Interviewer: Which surface of the target does this binder cover?

Designer: The target is a STAS/SEC14 domain-containing protein from Chloroflexota, and the binder, a nanobody, lies across two helical stretches and the loops leading into them. Every structure and every change in binding here is computed rather than measured.

Interviewer: Here are the sequences, each numbered sequentially rather than by an antibody scheme.

Target: MEWKIEYLADEKLLYIKTKGVLTKEEANSMLRDVVQAMGKYACQKQLVDHRDTVFELTILEYYERPDINKEIGMPYTWKIAMVFKELTENTRFMETVFRNRGYNFRQFDDIDEARAWVLGE

Starting nanobody: EVQLVESGGGLVQPGGSLTLSCAASGSLFNVIQYAWYRQAPGKKRELVAGISSGDNTLYMDSVKGRFTISRDNAKNSVYLQMNSLRAEDTAVYYCAAQERGRNSIGYWGQGTLVTVSS

Modelled complex:
């Protein structure tokens, strides 16, 4: 499991590209790096590209994820677009859980749609 | 490959109880969770309850306190005990299994109908 974080200064957008198998502990580690980068660049918008990543999370781990993310340092002010190769019952459940907790979070299966949304108002 | 067969559906009065069973067979080593979903006519399929390989459970708010998910590893079976049934619980109930290393559920049973009516 690996990730690359790039700040796109012209768009004021943090781009995160992931590859591999994402477990609970790797999700925690990635978020710590993202929190640091969002703070460093004073960024409020992120595009998370998971098209080359498989999530190895249970339903309970999806349900807990927003609370864990809040404890690690994810504020409600972030706007997050997350891109998957395919939308599934699990990705839809994760979106619902984040949105029900009050996060500005949407999933996509098209990176161009995701970019347009996250950059929009 | 995993095969799931649900049973135990039927007609029950409001306030009644019903137990659903799901028999799992095939290559189960990599299954990381089982879940029950339901689909009412004209609605999209929704999660009801889940159980992980570590026996951790999750219930949606609409069923919490009324439904219990469990499993018996010796029988490769998953159960949904449904108590205090209401009309809004009427649906086709599906057993589902997710394998390690997949973003999708992957395996679904054919469903069993539960009707809650006077």
């Amino acid at each position: 499991m690996e990730w690359k974080i790039e700040y796109l200064a012209d768009e004021k957008l943090l781009y995160i590209k992931t590859k591999g198998v994402l477990t609970k502990e790797e999700a925690n580690s990635m978020l710590r790096d993202v929190v640091q980068a969002m703070g460093k660049y004073a960024c409020q918008k992120q595009l998370v590209d998971h098209r080359d990543t498989v999530f190895e999370l249970t339903i309970l781990e999806y349900y807990e994820r927003p609370d864990i993310n809040k404890e690690i340092g994810m504020p409600y002010t972030w706007k997050i677009a997350m891109v998957f190769k395919e939308l599934t019952e699990n990705t839809r459940f994760m979106e619902t859980v984040f949105r029900n907790r009050g996060y500005n979070f949407r999933q996509f299966d098209d990176i161009d749609e995701a970019r347009a949304w996250v950059l929009g108002e | 490959e995993v095969q799931l067969v649900e049973s135990g559906g039927g007609l029950v009065q409001p306030g009644g109880s019903l137990t659903l069973s799901c028999a799992a067979s095939g290559s189960l080593f990599n299954v990381i969770q089982y879940a029950w979903y339901r689909q009412a006519p004209g609605k999209k399929r929704e999660l009801v309850a889940g159980i992980s390989s570590g026996d951790n459970t999750l219930y949606m708010d609409s069923v919490k306190g009324r439904f219990t998910i469990s499993r018996d590893n010796a029988k490769n079976s998953v159960y949904l005990q449904m108590n205090s049934l209401r009309a809004e619980d009427t649906a086709v109930y599906y057993c589902a299994a997710q394998e390690r290393g997949r973003n999708s559920i992957g395996y679904w049973g054919q469903g069993t109908l539960v009707t809650v009516s006077s």

Does binding survive N56D intact?

Designer: Yes, and it is predicted to improve. In CDR2, Asn56 rests against the target's Leu60, and so does Asp56. The shape is similar and the charge becomes negative, so electrostatics may matter, but the contacts don't explain the gain. N56D is carried forward.

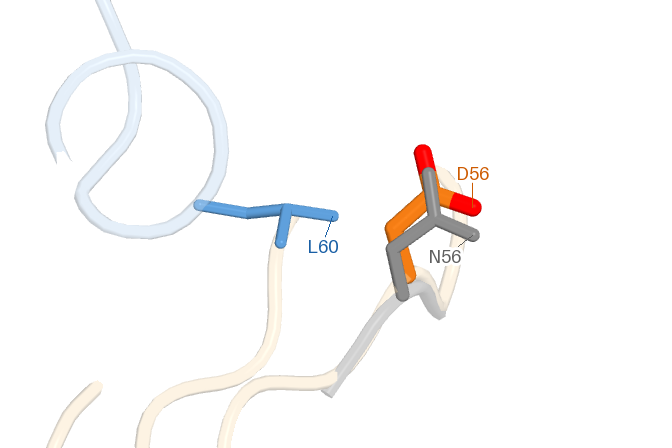
N56D beside target Leu60, with the old side chain gray, the new one orange and target residues blue. These views use one predicted model apiece and draw its polar contacts as dashes; the description keeps to bonds found in a majority of the models.

Interviewer: Is this binder improved by Q33E, Q98R and N103S together?

Designer: It appears not; predicted binding worsens greatly. In CDR1, Gln33 hydrogen-bonds to the backbone of target Ile59. In CDR3, Gln98 bonds to target Asn90, and Asn103 to the backbone of target Thr53 and Phe55. The mutant alters all these polar anchors and has no reliable placement, so I can't single out a cause.

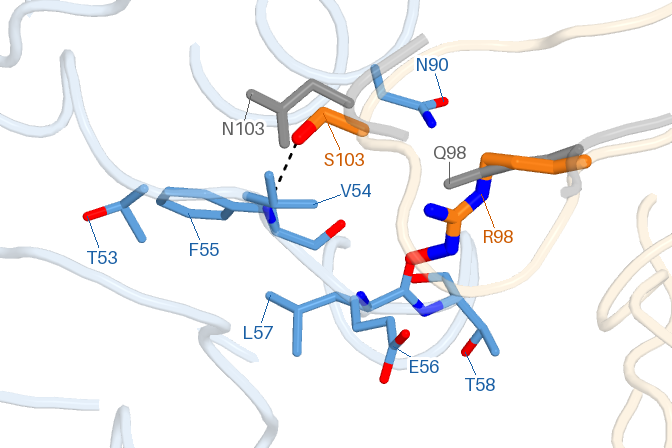
N103S and Q98R with the target's Thr53 to Thr58 loop and Asn90.

Interviewer: Does G50I compromise binding relative to the best design so far?

Designer: Yes, severely in the prediction, which yields no trustworthy complex. Gly50 in CDR2 only grazes target Ile59. Glycine has no side chain, so a branched isoleucine probably demands more room than the interface offers.

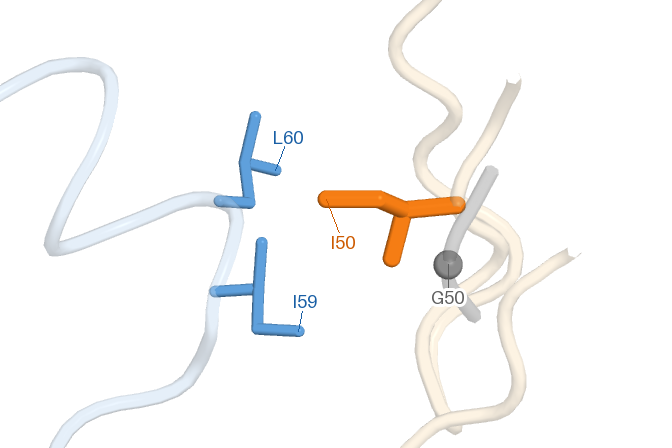
G50I near target Ile59 and Leu60.

Interviewer: Consider S52N. Does it raise, lower or preserve binding?

Designer: It preserves predicted binding. Ser52 in CDR2 hardly reaches target Thr58, whereas the longer asparagine settles against it. The closer contact brings no evident benefit, and Ser52 stays.

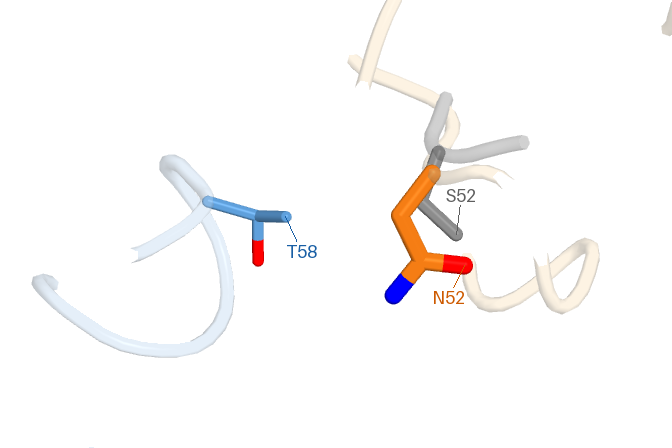
S52N beside target Thr58.

Interviewer: Should I expect T57A to boost binding?

Designer: No, expect essentially no change. Thr57 in CDR2 just brushes target Leu60, and alanine makes no consistent contact. Such a marginal touch seems to contribute little. The design keeps Thr57.

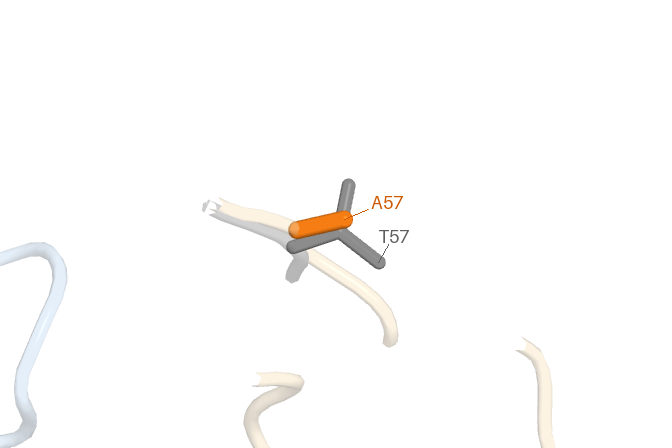
T57A, with no target residue close enough to be drawn.

Interviewer: Does binding survive T57S, N103L and S104M intact?

Designer: No, it is predicted to weaken sharply, leaving the binder's position uncertain. Besides trimming the peripheral Thr57, this mutant makes two polar CDR3 residues hydrophobic. Leucine cannot replace Asn103's side-chain hydrogen bonds to the target backbone, and methionine may crowd target Thr88, where Ser104 sits. Either could account for the loss.

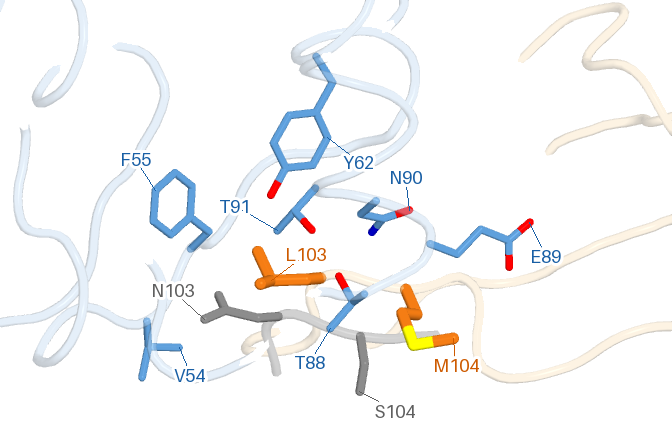
N103L and S104M among target residues including Val54, Phe55, Thr88 and Asn90.

Interviewer: Is this binder improved by Q33E alone?

Designer: It appears not; computed binding worsens. Like glutamine, Glu33 lies against target Thr58 and Ile59 and bonds to the Ile59 backbone. The binder's Gln98 even gains a hydrogen bond to the backbone of target Leu57. The contacts therefore don't explain the decline, though shielding a charged group from water may be costly.

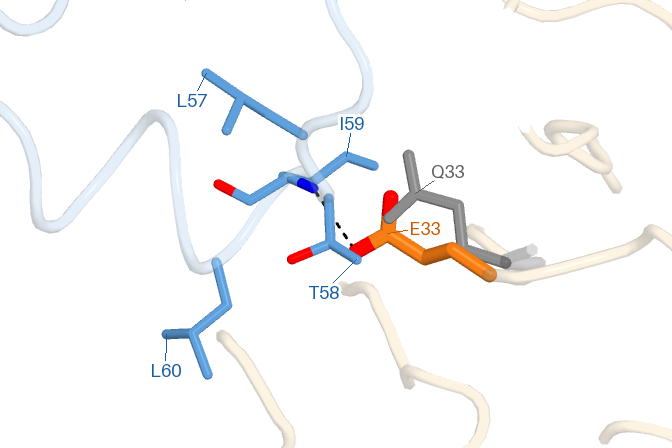
Q33E beside target Leu57, Thr58, Ile59 and Leu60.

Interviewer: Do L58R, R102T and S104D compromise binding?

Designer: Yes, the predicted loss is large, with no dependable bound arrangement. The binder's Leu58, in CDR2, nestles among target Ile59, Leu60, Tyr63 and Phe93, a hydrophobic patch that probably suits arginine poorly. But the mutant also replaces Arg102, which skims target Val54 and Phe55, and puts a charge where Ser104 meets target Thr88. Their effects can't be separated.

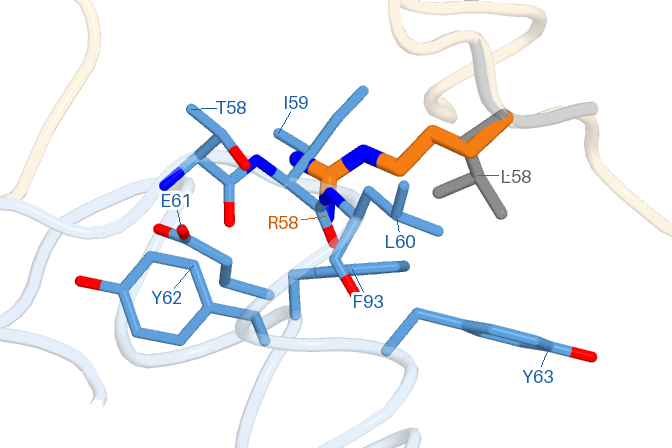
L58R laid onto the earlier design's pose, near target residues including Ile59, Leu60, Tyr63 and Phe93.

Interviewer: Consider G50L, Q98W and R102W. Do they raise, lower or preserve binding?

Designer: They lower predicted binding greatly, and the new contacts are uncertain. Leucine adds bulk near target Ile59, as isoleucine does in G50I. One tryptophan replaces the amide that bonds to target Asn90, and the other replaces a flexible arginine beside the target's loop. Crowding is plausible, though no one substitution can be blamed.

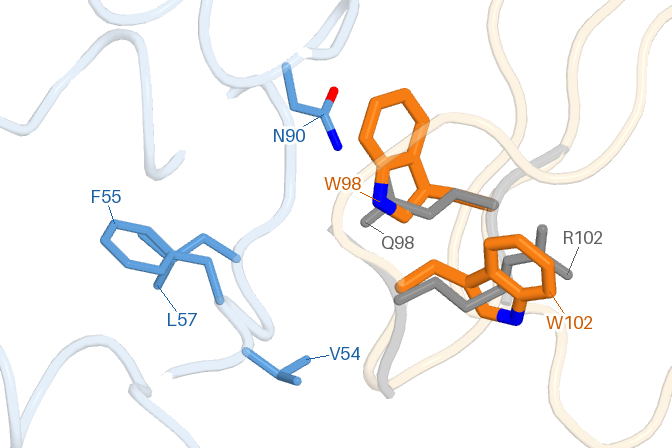
Q98W and R102W laid onto the earlier design's pose, with target Val54, Phe55, Leu57 and Asn90.

Interviewer: Should I expect S104L to boost binding?

Designer: No, expect a steep decline. Ser104 fits against target Thr88, and with leucine there the binder has no convincing placement. I infer that this CDR3 site prefers something small and uncharged, which also fits the combinations containing methionine or aspartate.

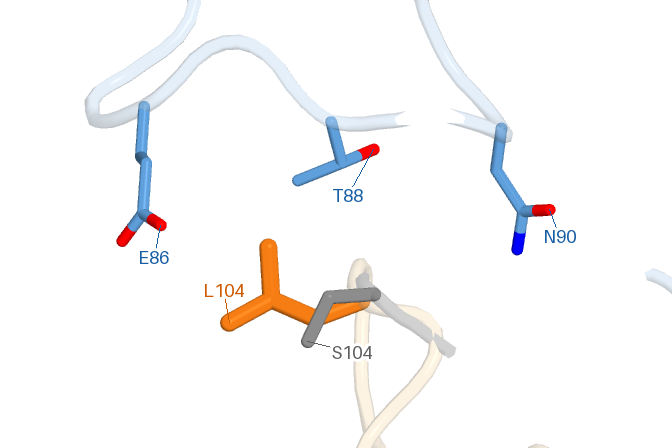
S104L near target Glu86, Thr88 and Asn90.

Interviewer: Does binding survive N103I intact?

Designer: No, modelled binding weakens drastically, and no clear complex emerges. Asn103 bonds to the backbone of target Thr53 and Phe55 and leans on Val54, while its own backbone bonds to target Thr88 and Asn90. Isoleucine's side chain offers no hydrogen bonds, so it probably leaves the loop's polar backbone without a partner.

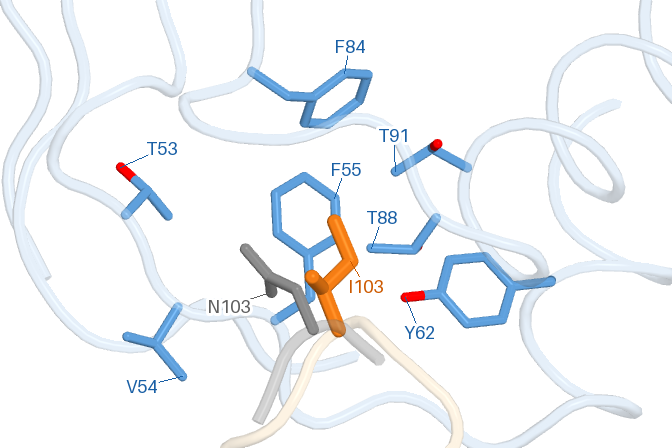
N103I among target residues including Thr53, Val54, Phe55 and Thr88.

Interviewer: Is this binder improved by N103S alone?

Designer: It appears so, and the predicted gain is large. Ser103 keeps the hydrogen bonds to the target's Phe55 backbone and Asn90, gives up those to Thr53 and Thr88, and rests on Phe55 instead of Val54. A shorter polar side chain may simply fit better, despite making fewer bonds. This also suggests that Q33E, Q98R or both spoil the earlier combination. N103S joins N56D in the best design so far.

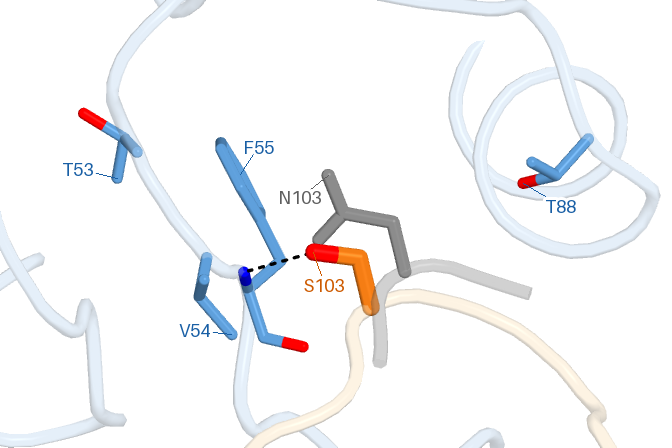
N103S with target Thr53, Val54, Phe55 and Thr88.

Interviewer: Does Q33T compromise binding relative to that design?

Designer: Yes, it is predicted to compromise it badly. Gln33 reaches target Thr58 and Ile59 and bonds to the latter's backbone, while the threonine mutant can't be placed reliably. Glutamate keeps those contacts and does less harm, so length seems important here, and threonine is probably too short.

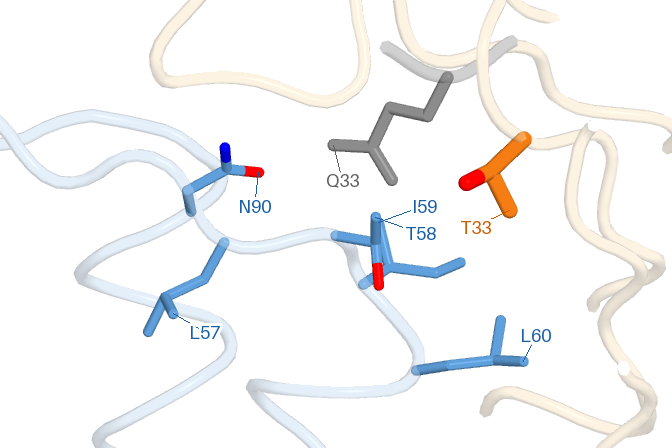
Q33T near target Leu57 to Leu60 and Asn90.

Interviewer: Consider D56W, Q98F and R100H. What do they do to binding?

Designer: They lower it greatly in the prediction, with no settled geometry. Tryptophan adds a large ring where the binder's Asp56 meets target Leu60. Phenylalanine cannot make Gln98's hydrogen bond to target Asn90. Histidine, shorter and mostly neutral, is unlikely to sustain the salt bridge between Arg100 in CDR3 and target Glu56. Any of these could contribute.

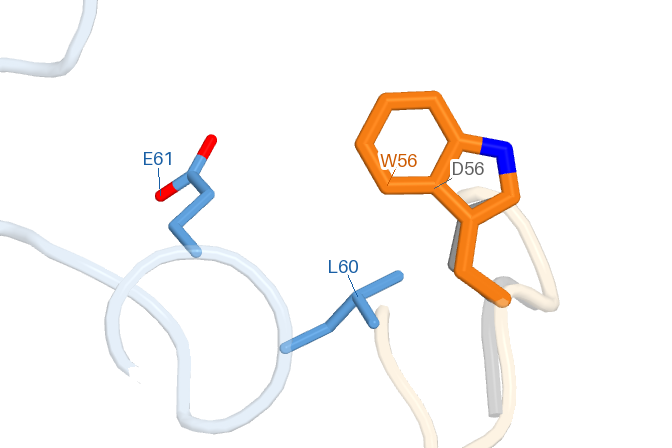
D56W laid onto the earlier design's pose, beside target Leu60 and Glu61.

Interviewer: Should I expect D56H to boost binding?

Designer: No, expect a decline. Histidine touches target Leu60 just as aspartate does, so the contacts give no reason. Since aspartate also outperforms asparagine, this position may favor a compact, negatively charged side chain.

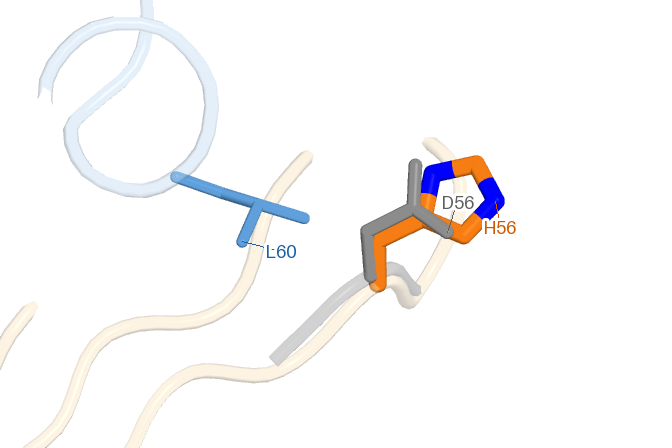
D56H beside target Leu60.

Interviewer: Does binding survive A35V, S103T and I105L intact?

Designer: Yes, and predicted binding improves. Ala35 in CDR1 scarcely reaches target Ile59, whereas valine sits against it, perhaps filling a small hydrophobic gap. Thr103 retains serine's contacts. In CDR3, Ile105 grazes target Asn90, and leucine grazes Glu89 as well. Elsewhere, the binder's Ile32 comes against target Glu56, and its Gln33 no longer presses on target Ile59. All three substitutions are carried forward, though this mutant can't divide the credit among them.

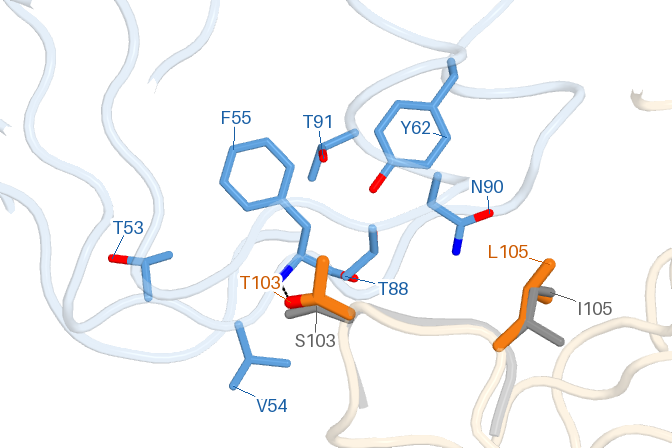
S103T and I105L among target residues including Phe55, Thr88 and Asn90.

Interviewer: Is this binder improved by going back with T103S?

Designer: It appears not; predicted binding stays about the same. Both residues rest on target Phe55, bond to its backbone and use their own backbone to bond to target Asn90. Threonine's extra methyl seems unimportant, so the preceding gain probably comes from A35V, I105L or both. Thr103 stays.

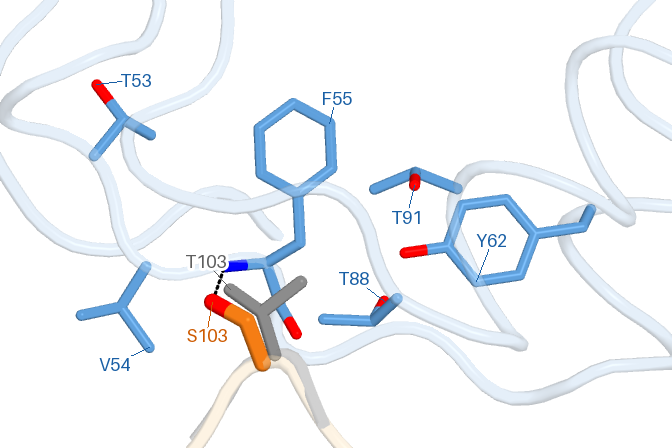
T103S among target residues including Thr53, Val54, Phe55 and Thr88.

Interviewer: Which design ranks best overall?

Designer: The one carrying A35V, N56D, N103T and I105L, which is predicted to bind far better than the start and has a confidently modelled interface.

Its sequence: EVQLVESGGGLVQPGGSLTLSCAASGSLFNVIQYVWYRQAPGKKRELVAGISSGDDTLYMDSVKGRFTISRDNAKNSVYLQMNSLRAEDTAVYYCAAQERGRTSLGYWGQGTLVTVSS

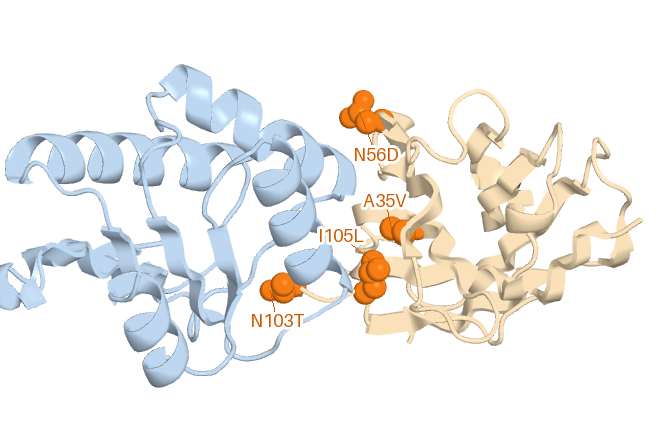
The whole final complex, with the target pale blue, the binder pale orange and the side chains that differ from the start as orange spheres.

Interviewer: So what does this target want from a binder?

Designer: The predictions favor hydrophobic cover for its helical patch of Ile59, Leu60, Tyr63 and Phe93, supplied by the binder's Val35, Leu47, Leu58 and Met60. Around that patch they favor polar partners. The binder's Gln98 bonds to target Asn90, its Arg100 and Gly101 backbone engage target Glu56, and its framework Tyr37, Arg45 and Trp108 meet target Glu89. Those roles rest on modelled contacts, since none of these positions is varied alone.

The clearest predicted preferences are a small hydroxyl-bearing serine or threonine at binder position 103, facing the target's Phe55 backbone, a long, neutral glutamine at 33, and aspartate at 56. Positions 52 and 57 tolerate the modest changes tried. The predictions argue against adding bulk at the binder's Gly50 or Ser104, shortening or charging its Gln33, and placing a purely hydrophobic side chain at 103.